A nanobody against the phage PhiH1 repressor

A glycine, with no side chain to offer a partner, ends the chain of the target, the phage PhiH1 repressor protein from Halobacteria. It closes a loop beside several helices, and this was the surface facing a 124-residue nanobody. Nothing was tested at the bench, so all structures and effects on binding here are a model's predictions.

The target sequence was: MVPADPSILEFLHSARDPYGDPAILSPSTVSKNVPFGADHVGTRLREDLQDNGLVEQTERGYYRLTPMGDRLMSGEIRPDELSDG

The starting nanobody was: QVQLQQSGGGLVQAGGSLRLSCAASGRTFSLFFIGWFRQAPGKEREFVGGINLVSGSTTYADSVRGRFTISRDDAKATVYLQMNSLKPEDTAVYYCATVGLRSRGSPNGVYYIWGQGTQVTVSS

The two are predicted to dock like this:
Amino acid sequence: MVPADPSILEFLHSARDPYGDPAILSPSTVSKNVPFGADHVGTRLREDLQDNGLVEQTERGYYRLTPMGDRLMSGEIRPDELSDG
Amino acid sequence: QVQLQQSGGGLVQAGGSLRLSCAASGRTFSLFFIGWFRQAPGKEREFVGGINLVSGSTTYADSVRGRFTISRDDAKATVYLQMNSLKPEDTAVYYCATVGLRSRGSPNGVYYIWGQGTQVTVSS
């Protein structure tokens, strides 16, 4: 986890489509709204955030929060949804 | 990475109040969530409430809504659980938790980082 990750996750959490679901966004769009460059944002989305199941790629260059990522940012994660460390 | 140290538990009479503390240390700049959980004897661990540390938004279980309040002090990297109007049913070990991300080359998946737990006992 790096300093960019909380900002990226919260921005993705705040962005909604007309049905209330997480919006589909590019790294370029996310980087306009967080204090990190598009290359760094893109690396975070593609790698650790996706590998940990918090975001998903919907098509090349586009990402959104997964249902798990959305629940996590909403504070709705239950003890049985995550492994113990 | 991040460690959580709890304090503030104890014995209190029904109707009383306690404030629990959850102090984070280590790589605290990456924290985005702190949750409170509790486990009574013979029961499964249950969610009590949580705070999104980026937005400041809080969420509470129905059983504690209106009686418990989560707050934070960013300068101290500490989250508080203010427990008011306590009932014997609130007796439990209380845990705070945050989440960590696994890096490439480790088992994948988000995981909880738990505080050590603190006993709260509410006498009738």
């Amino acid at each position: 986890m790096v300093p960019a990750d909380p900002s990226i996750l919260e921005f993705l959490h705040s962005a909604r489509d007309p049905y209330g679901d997480p919006a589909i966004l590019s790294p370029s769009t996310v980087s306009k709204n967080v204090p990190f460059g598009a290359d760094h944002v893109g690396t975070r989305l593609r790698e650790d955030l996706q590998d940990n199941g918090l975001v998903e790629q919907t098509e090349r260059g586009y990402y959104r929060l997964t249902p798990m990522g959305d629940r996590l940012m909403s504070g709705e994660i239950r003890p049985d949804e995550l492994s113990d460390g | 990475q991040v460690q959580l140290q709890q304090s503030g538990g104890g014995l209190v009479q029904a109707g009383g109040s306690l404030r629990l503390s959850c102090a984070a240390s280590g790589r605290t700049f990456s924290l985005f969530f702190i949750g409170w959980f509790r486990q009574a004897p013979g029961k499964e661990r249950e969610f009590v409430g949580g705070i999104n540390l980026v937005s400041g938004s809080t969420t509470y279980a129905d059983s504690v809504r209106g009686r418990f309040t989560i707050s934070r002090d960013d300068a101290k990297a500490t989250v508080y659980l203010q427990m008011n109007s306590l009932k014997p049913e609130d007796t439990a070990v209380y845990y705070c938790a945050t989440v960590g991300l696994r890096s490439r080359g480790s088992p994948n998946g988000v995981y909880y980082i738990w505080g050590q737990g603190t006993q709260v006992t509410v006498s009738s």

Residues are numbered sequentially along each chain, not by an antibody scheme. At the start, the binder's CDR1 loop lay near the target's Met1, and CDR2 hydrogen-bonded to the target's Glu10, Met73 and Ser74. CDR3 stretched from the target's Asp51 to its tail, which ends at Gly85. A script chose each round's edits and applied them to the best design so far, here called the working design. Every edit is to the binder.

Round 1 tried Tyr111→Trp in CDR3, which was predicted to bind worse than the working design. Both rings rested against the target's Gly85, so the larger one found no new partner. The binder's Phe33 and Phe47 gained contacts elsewhere, and the contacts leave the loss unexplained.

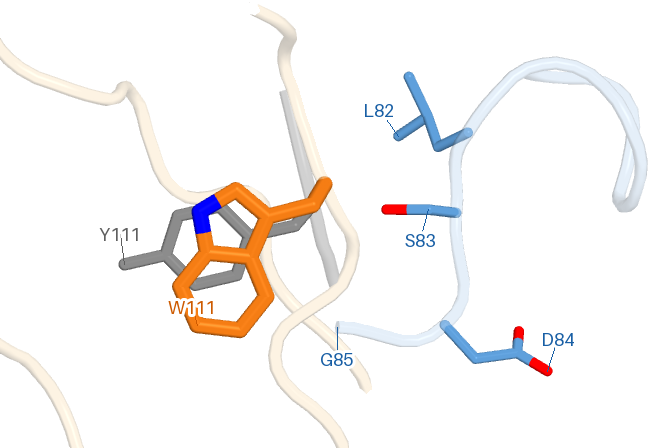
Tyr111→Trp is shown by the target's Leu82 to Gly85, with the old side chain gray, the new one orange and target residues blue. These views use one predicted model apiece and draw its polar contacts as dashes; a bond that most other predictions lack is treated as absent in the text.

In round 2, Arg104→His/Gly109→Pro in CDR3 weakened predicted binding. The arginine had formed a salt bridge with the target's Asp51, while the glycine only grazed the target's Asn52. The variant could not be placed reliably. Histidine is shorter and mostly uncharged, and proline restricts the backbone, so either might have been responsible.

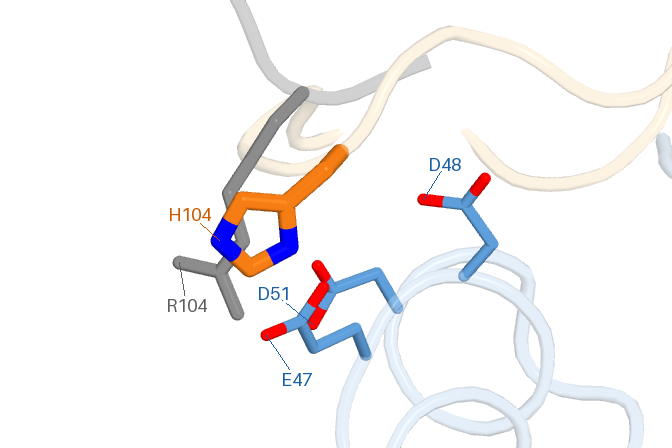
Arg104→His is shown with the target's Glu47, Asp48 and Asp51.

Round 3's Leu101→Pro/Tyr112→Leu was a large loss for modelled binding. The binder's Leu101 had touched the target's Met1, Asn52 and Leu54. Tyr112 had lain against the target's Pro79 and Leu82, pairing its backbone with Ser83 and Gly85. With both of these CDR3 positions altered, no dependable pose emerged.

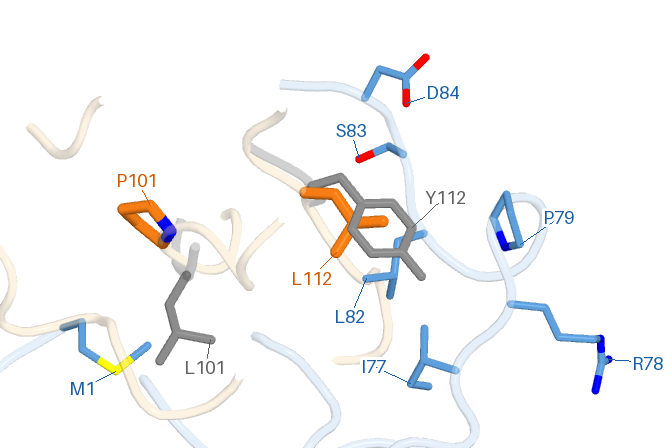
Leu101→Pro/Tyr112→Leu is overlaid on the earlier pose, near the target's Met1, Pro79 and Leu82.

The round 4 variant, Phe32→Ile/Val110→Phe, was expected to bind far worse. In CDR1, Phe32 had contacted the target's Met1, Pro6, Leu9, Leu72 and Met73. In CDR3, Val110 had sat against the target's Asn52, Leu54 and Leu82. The new pose was uncertain, but since both edits kept hydrophobic character, shape may have been the difficulty.

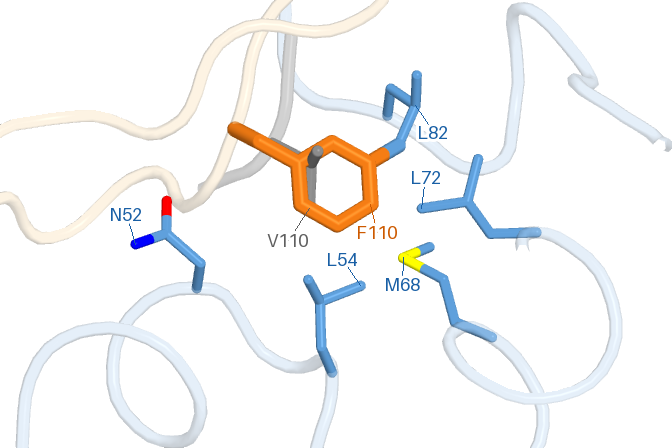
Val110→Phe is shown among the target's Asn52, Leu54, Met68, Leu72 and Leu82.

In round 5, Phe29→Ile/Ser30→Ile/Phe33→Tyr/Tyr112→Lys made the binder much less sticky in the model. The three CDR1 residues had met the target's Pro3, Met1 and, faintly, Leu72 and Gly75. Lysine brought a charge to where Tyr112 had covered nonpolar target side chains, a plausible cost, though four edits and an unreliable pose allowed no firm attribution.

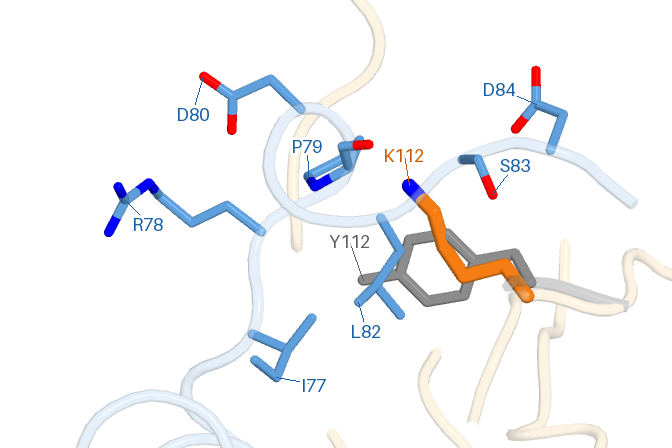
Tyr112→Lys is superimposed on the earlier pose, beside the target's Ile77, Pro79 and Leu82.

Round 6 tried Arg102→His/Tyr112→Arg, and the prediction was far worse than for the working design. In CDR3, Arg102 had hydrogen-bonded to the target's Ser83 and, through its backbone, to the target's Asn52. The model settled on no pose. A charge at binder position 112 may again have been unwelcome, but the histidine could also have contributed.

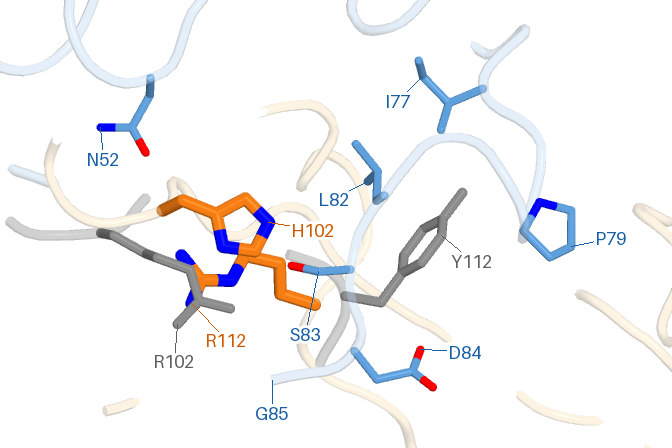
Arg102→His/Tyr112→Arg is overlaid on the earlier pose, with the target's Asn52, Pro79, Leu82 and Ser83.

In round 7, Phe33→Thr/Leu101→Ser/Gly109→Met/Tyr111→Ser sharply reduced predicted binding. Three large side chains became small and polar, including those that had met the target's Met1, Leu54 and Gly85, while a flexible glycine gained bulk. Lost nonpolar surface was a possible cause, with no trustworthy pose to check it against.

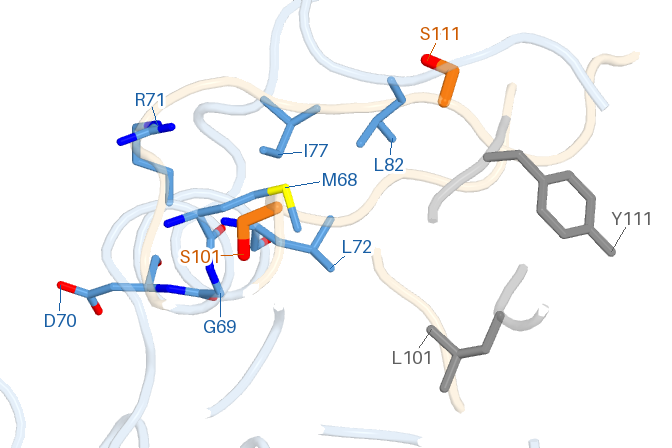
Leu101→Ser/Tyr111→Ser is set on the earlier pose, with the target's Met68, Leu72, Ile77 and Leu82.

Round 8's Asn52→Ser/Val110→Leu was a predicted gain for binding, and the variant became the working design. In CDR2, the binder's Asn52 had hydrogen-bonded to the target's Glu10 and Met73 backbone, whereas serine simply rested on Met73. Leu110 kept valine's partners and also reached the target's Met68. The binder's Phe33 gained contact with the target's Leu72, Glu76 and Ile77 as other CDR1 contacts fell away. Leucine may have filled its hydrophobic patch better, although neither edit was tried alone.

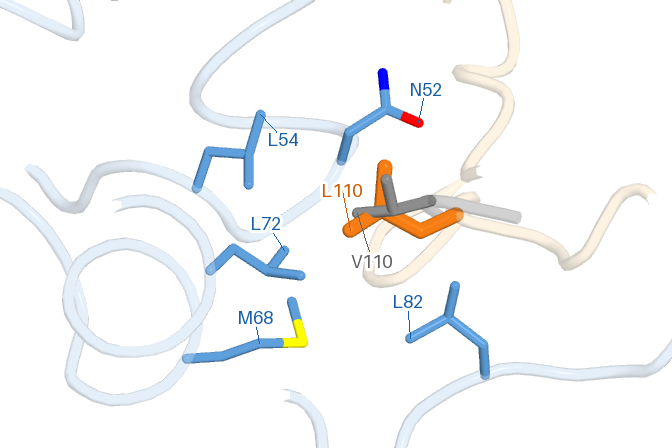
Val110→Leu is shown among the target's Asn52, Leu54, Met68, Leu72 and Leu82.

The round 9 variant, Val54→Gly/Thr59→His/Arg104→Phe/Asn108→Leu, was modelled as binding far worse. In CDR2, Val54 had covered the target's Pro6, Glu10 and Met73, and Thr59 had hydrogen-bonded to the target's Ser74 backbone. Arg104 had been paired with the target's Glu47, while Asn108 only brushed Asp51. The side chains behind these interactions all went at once, and the resulting pose was too uncertain to interpret.

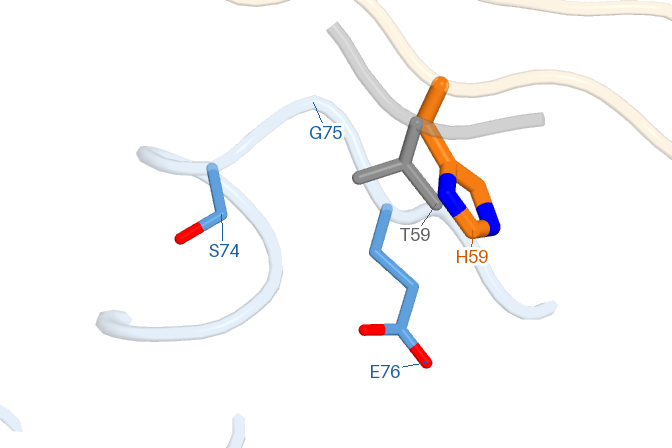
Thr59→His is shown beside the target's Ser74, Gly75 and Glu76.

In round 10, Tyr112→Phe made the binder stickier in the model and was carried forward. Removing the hydroxyl cost a hydrogen bond to the target's Pro79 backbone. The ring still lay against the target's Ile77, Pro79 and Leu82, and the backbone pairing with Ser83 and Gly85 survived. A partly buried hydroxyl must shed water, so this nonpolar patch perhaps suited a plain ring better.

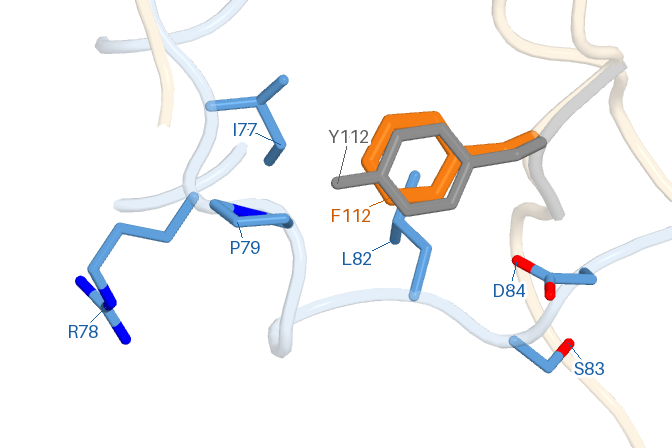
Tyr112→Phe is shown against the target's Ile77, Arg78, Pro79 and Leu82.

Round 11 tried Ser30→Pro/Val99→Asn, which was computed to bind worse than the working design. Proline sat more firmly on the target's Met1 than serine had. In CDR3, however, Val99 had touched the target's Leu82, and asparagine held no lasting contact. A polar amide probably fitted that hydrophobic neighborhood poorly, though the proline might share the blame.

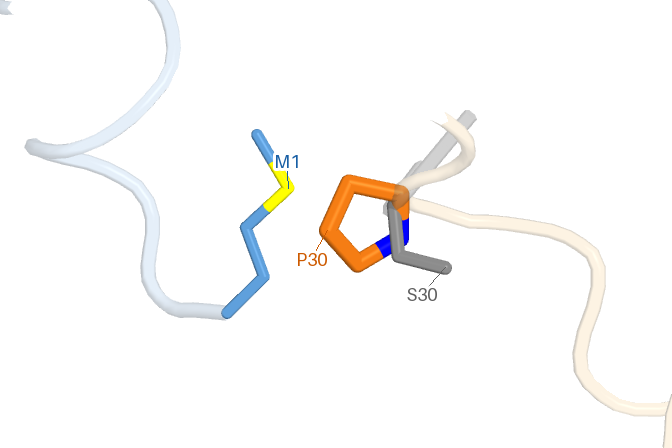
Ser30→Pro is shown next to the target's Met1.

In round 12, Tyr111→Arg weakened predicted binding greatly. Tyrosine had leaned on the target's Gly85, but arginine found no stable partner. The binder's Val99 and Leu110 also lost the target's Leu82, which now met framework residues Phe37 and Trp114. This suggested that the target's tail had shifted against the binder.

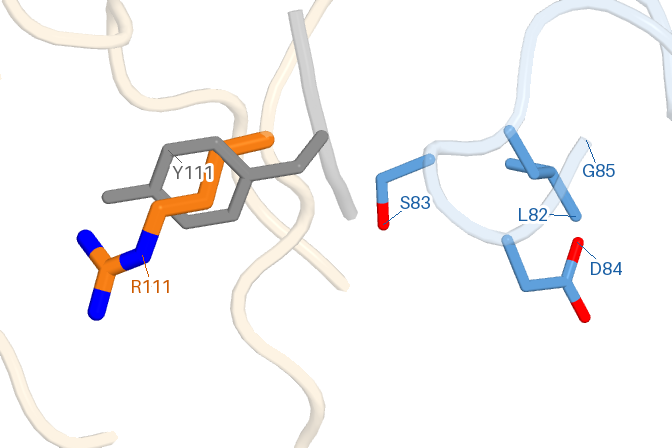
Tyr111→Arg is shown with the target's Leu82, Ser83, Asp84 and Gly85.

Round 13's Ser30→Asn/Phe32→Leu/Asn108→Ser/Tyr111→Arg was a gain for modelled binding, and all four edits entered the working design. Asn30 hydrogen-bonded to the target's Met1 backbone, which serine had only grazed. Leu32 kept Met1 and added the target's Leu72, while Ser108 stayed clear of the target. Arg111 now lay along the target's Ser83, Asp84 and Gly85, hydrogen-bonding to the Asp84 backbone. A positive side chain is reasonable beside an acidic tail, yet the same edit alone had fared badly, so its fit apparently depended on the accompanying changes.

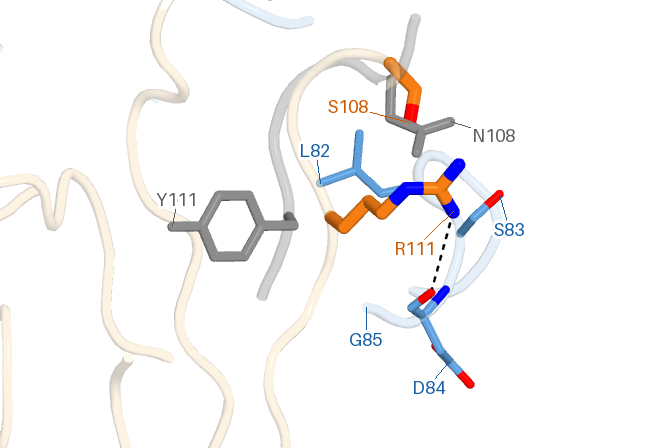
Asn108→Ser/Tyr111→Arg is shown near the target's Leu82, Ser83, Asp84 and Gly85.

The round 14 variant, Arg104→Met, was expected to bind far worse. Arginine had formed salt bridges with the target's Glu47 and Asp51, on one face of a helix. Methionine, long but neutral, moved to the target's Asn52 and Leu54 instead. This single edit pointed to the charge pairing as important, consistent with the mixed results of edits in rounds 2 and 9 both being losses when that arginine went.

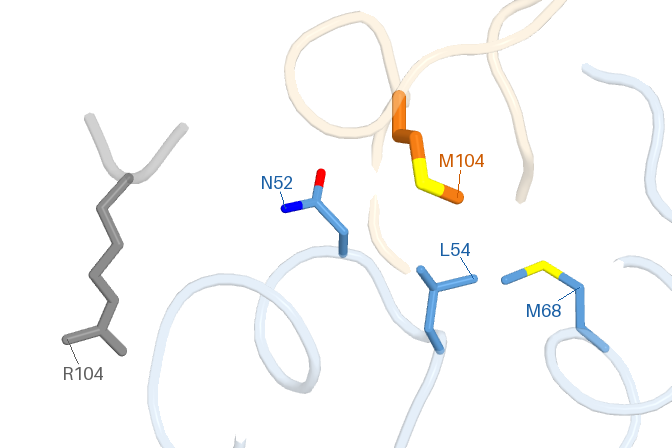
Arg104→Met is shown with the old binder overlaid on the new pose, near the target's Asn52, Leu54 and Met68.

In round 15, Phe112→Met left the binder about as sticky in the model, and phenylalanine stayed. Methionine covered the same target residues, Ile77, Pro79 and Leu82, although the backbone pairing with Ser83 and Gly85 disappeared, as did the binder's Trp114 contact with Asp84. Nonpolar coverage seemed to matter more here than an aromatic ring as such.

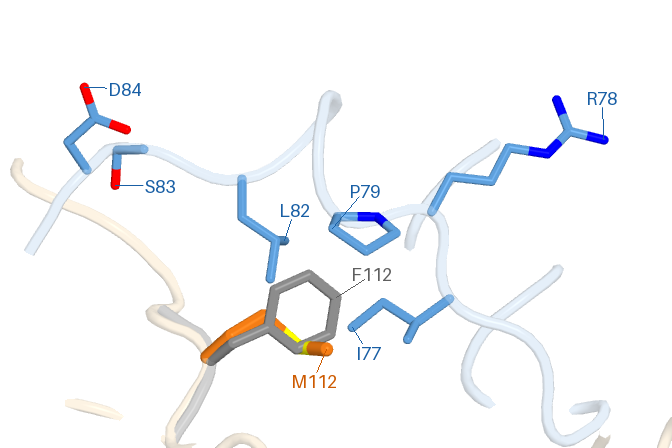
Phe112→Met is shown against the target's Ile77, Pro79 and Leu82.

Round 16 tried Gly100→Glu in CDR3, and the prediction was far worse than for the working design. Glycine had scarcely reached the target's Asn52, and glutamate made no lasting contact. Elsewhere, the binder's Asn30 lost its bond to Met1, and Phe37 and Val99 left the target's Pro79 and Ile77. The loop may need glycine's small size or flexibility, or the acidic target may disfavor added negative charge.

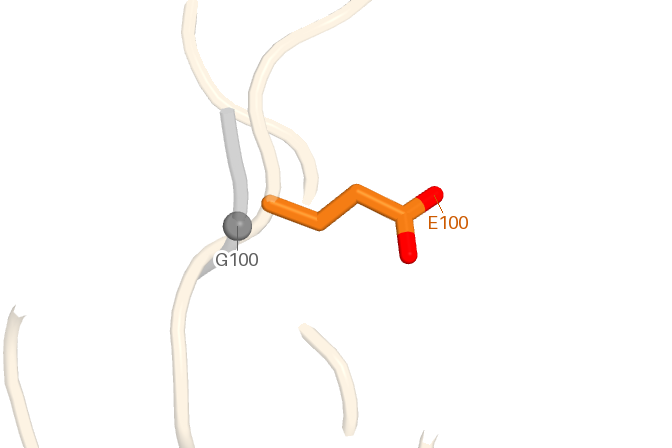
Gly100→Glu is shown with no target residue near enough to draw.

In round 17, Phe112→Ser reduced predicted binding. Serine still touched the target's Leu82 and hydrogen-bonded to the Ser83 backbone, but no longer reached Ile77 or Pro79. Since methionine had covered both and held level, the loss probably came from leaving that patch bare.

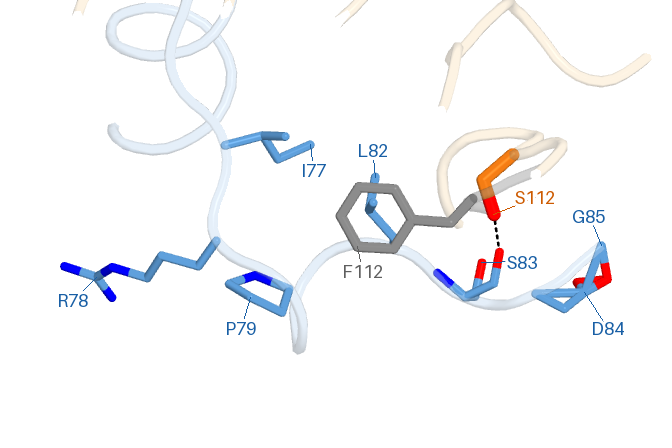
Phe112→Ser is shown beside the target's Ile77, Pro79, Leu82 and Ser83.

Round 18's Thr59→Leu was a large loss for modelled binding. Leucine touched the target's Gly75 and Glu76 but could not reproduce threonine's hydrogen bond to the Ser74 backbone. The binder's distant Arg111 also lost packing against the tail. A small hydroxyl-bearing side chain appeared to suit this stretch of target backbone.

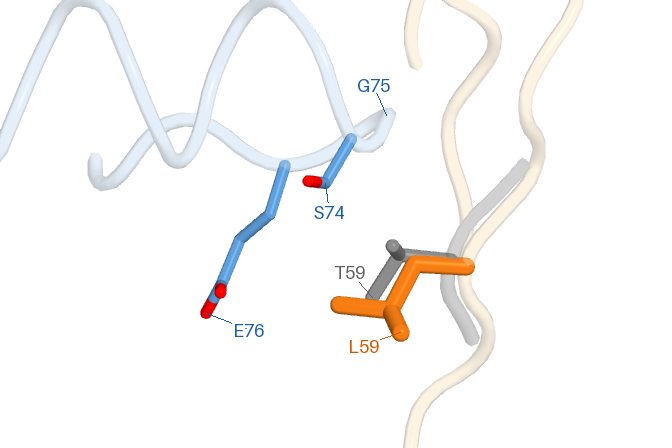
Thr59→Leu is shown beside the target's Ser74, Gly75 and Glu76.

The round 19 variant, Val54→Ala/Val99→Thr/Leu110→Gly/Arg111→Glu, was predicted to bind far worse. Alanine kept the target's Pro6 and Met73, but threonine lost Ile77. Glycine gave up the target's Asn52, Leu54 and Met68 and only skimmed Leu82, while glutamate let go of the tail. Lost hydrophobic bulk and repulsion from the target's Asp84 were both plausible causes and could not be separated.

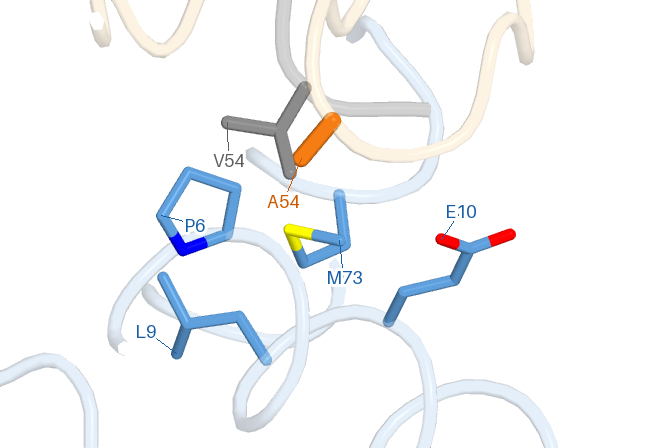
Val54→Ala is shown near the target's Pro6, Leu9, Glu10 and Met73.

The best design overall came from round 13 and carried Ser30→Asn/Phe32→Leu/Asn52→Ser/Asn108→Ser/Val110→Leu/Tyr111→Arg/Tyr112→Phe. It was predicted to bind far better than the starting nanobody, with a confidently modelled interface.

Its sequence was: QVQLQQSGGGLVQAGGSLRLSCAASGRTFNLLFIGWFRQAPGKEREFVGGISLVSGSTTYADSVRGRFTISRDDAKATVYLQMNSLKPEDTAVYYCATVGLRSRGSPSGLRFIWGQGTQVTVSS

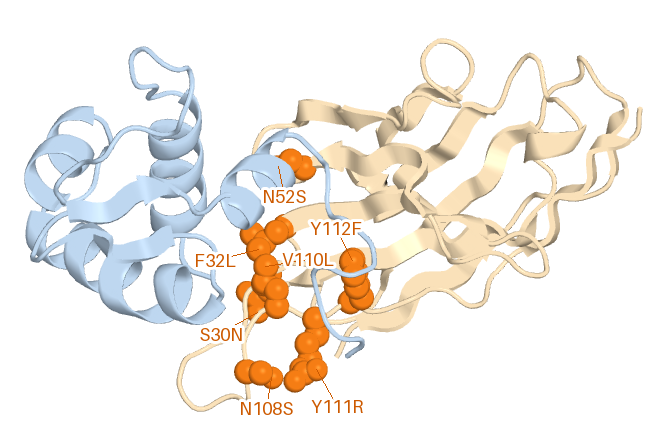
The whole final complex shows the target pale blue, the binder pale orange and side chains that differ from the start as orange spheres.

The predictions favor a binder that covers the target's hydrophobic patches and holds their polar edges. Single edits gave the clearest guidance. Binder position 112 favors a sizable nonpolar side chain, phenylalanine or methionine, over the target's Ile77, Pro79 and Leu82. Position 104 favors arginine facing the target's Glu47 and Asp51, position 59 threonine against the Ser74 backbone, and position 100 glycine.

Combined edits gave less certain support to leucine at binder position 110, against the target's Leu54, Met68 and Leu82, and to hydrophobic residues at binder positions 32, 99 and 101. Arginine at 111 was favored only alongside Asn30, Leu32 and Ser108. The predictions argue against removing the charge at 104, placing glutamate at 100, leucine at 59 or tryptophan at 111, and using a small polar or, more tentatively, a charged side chain at 112.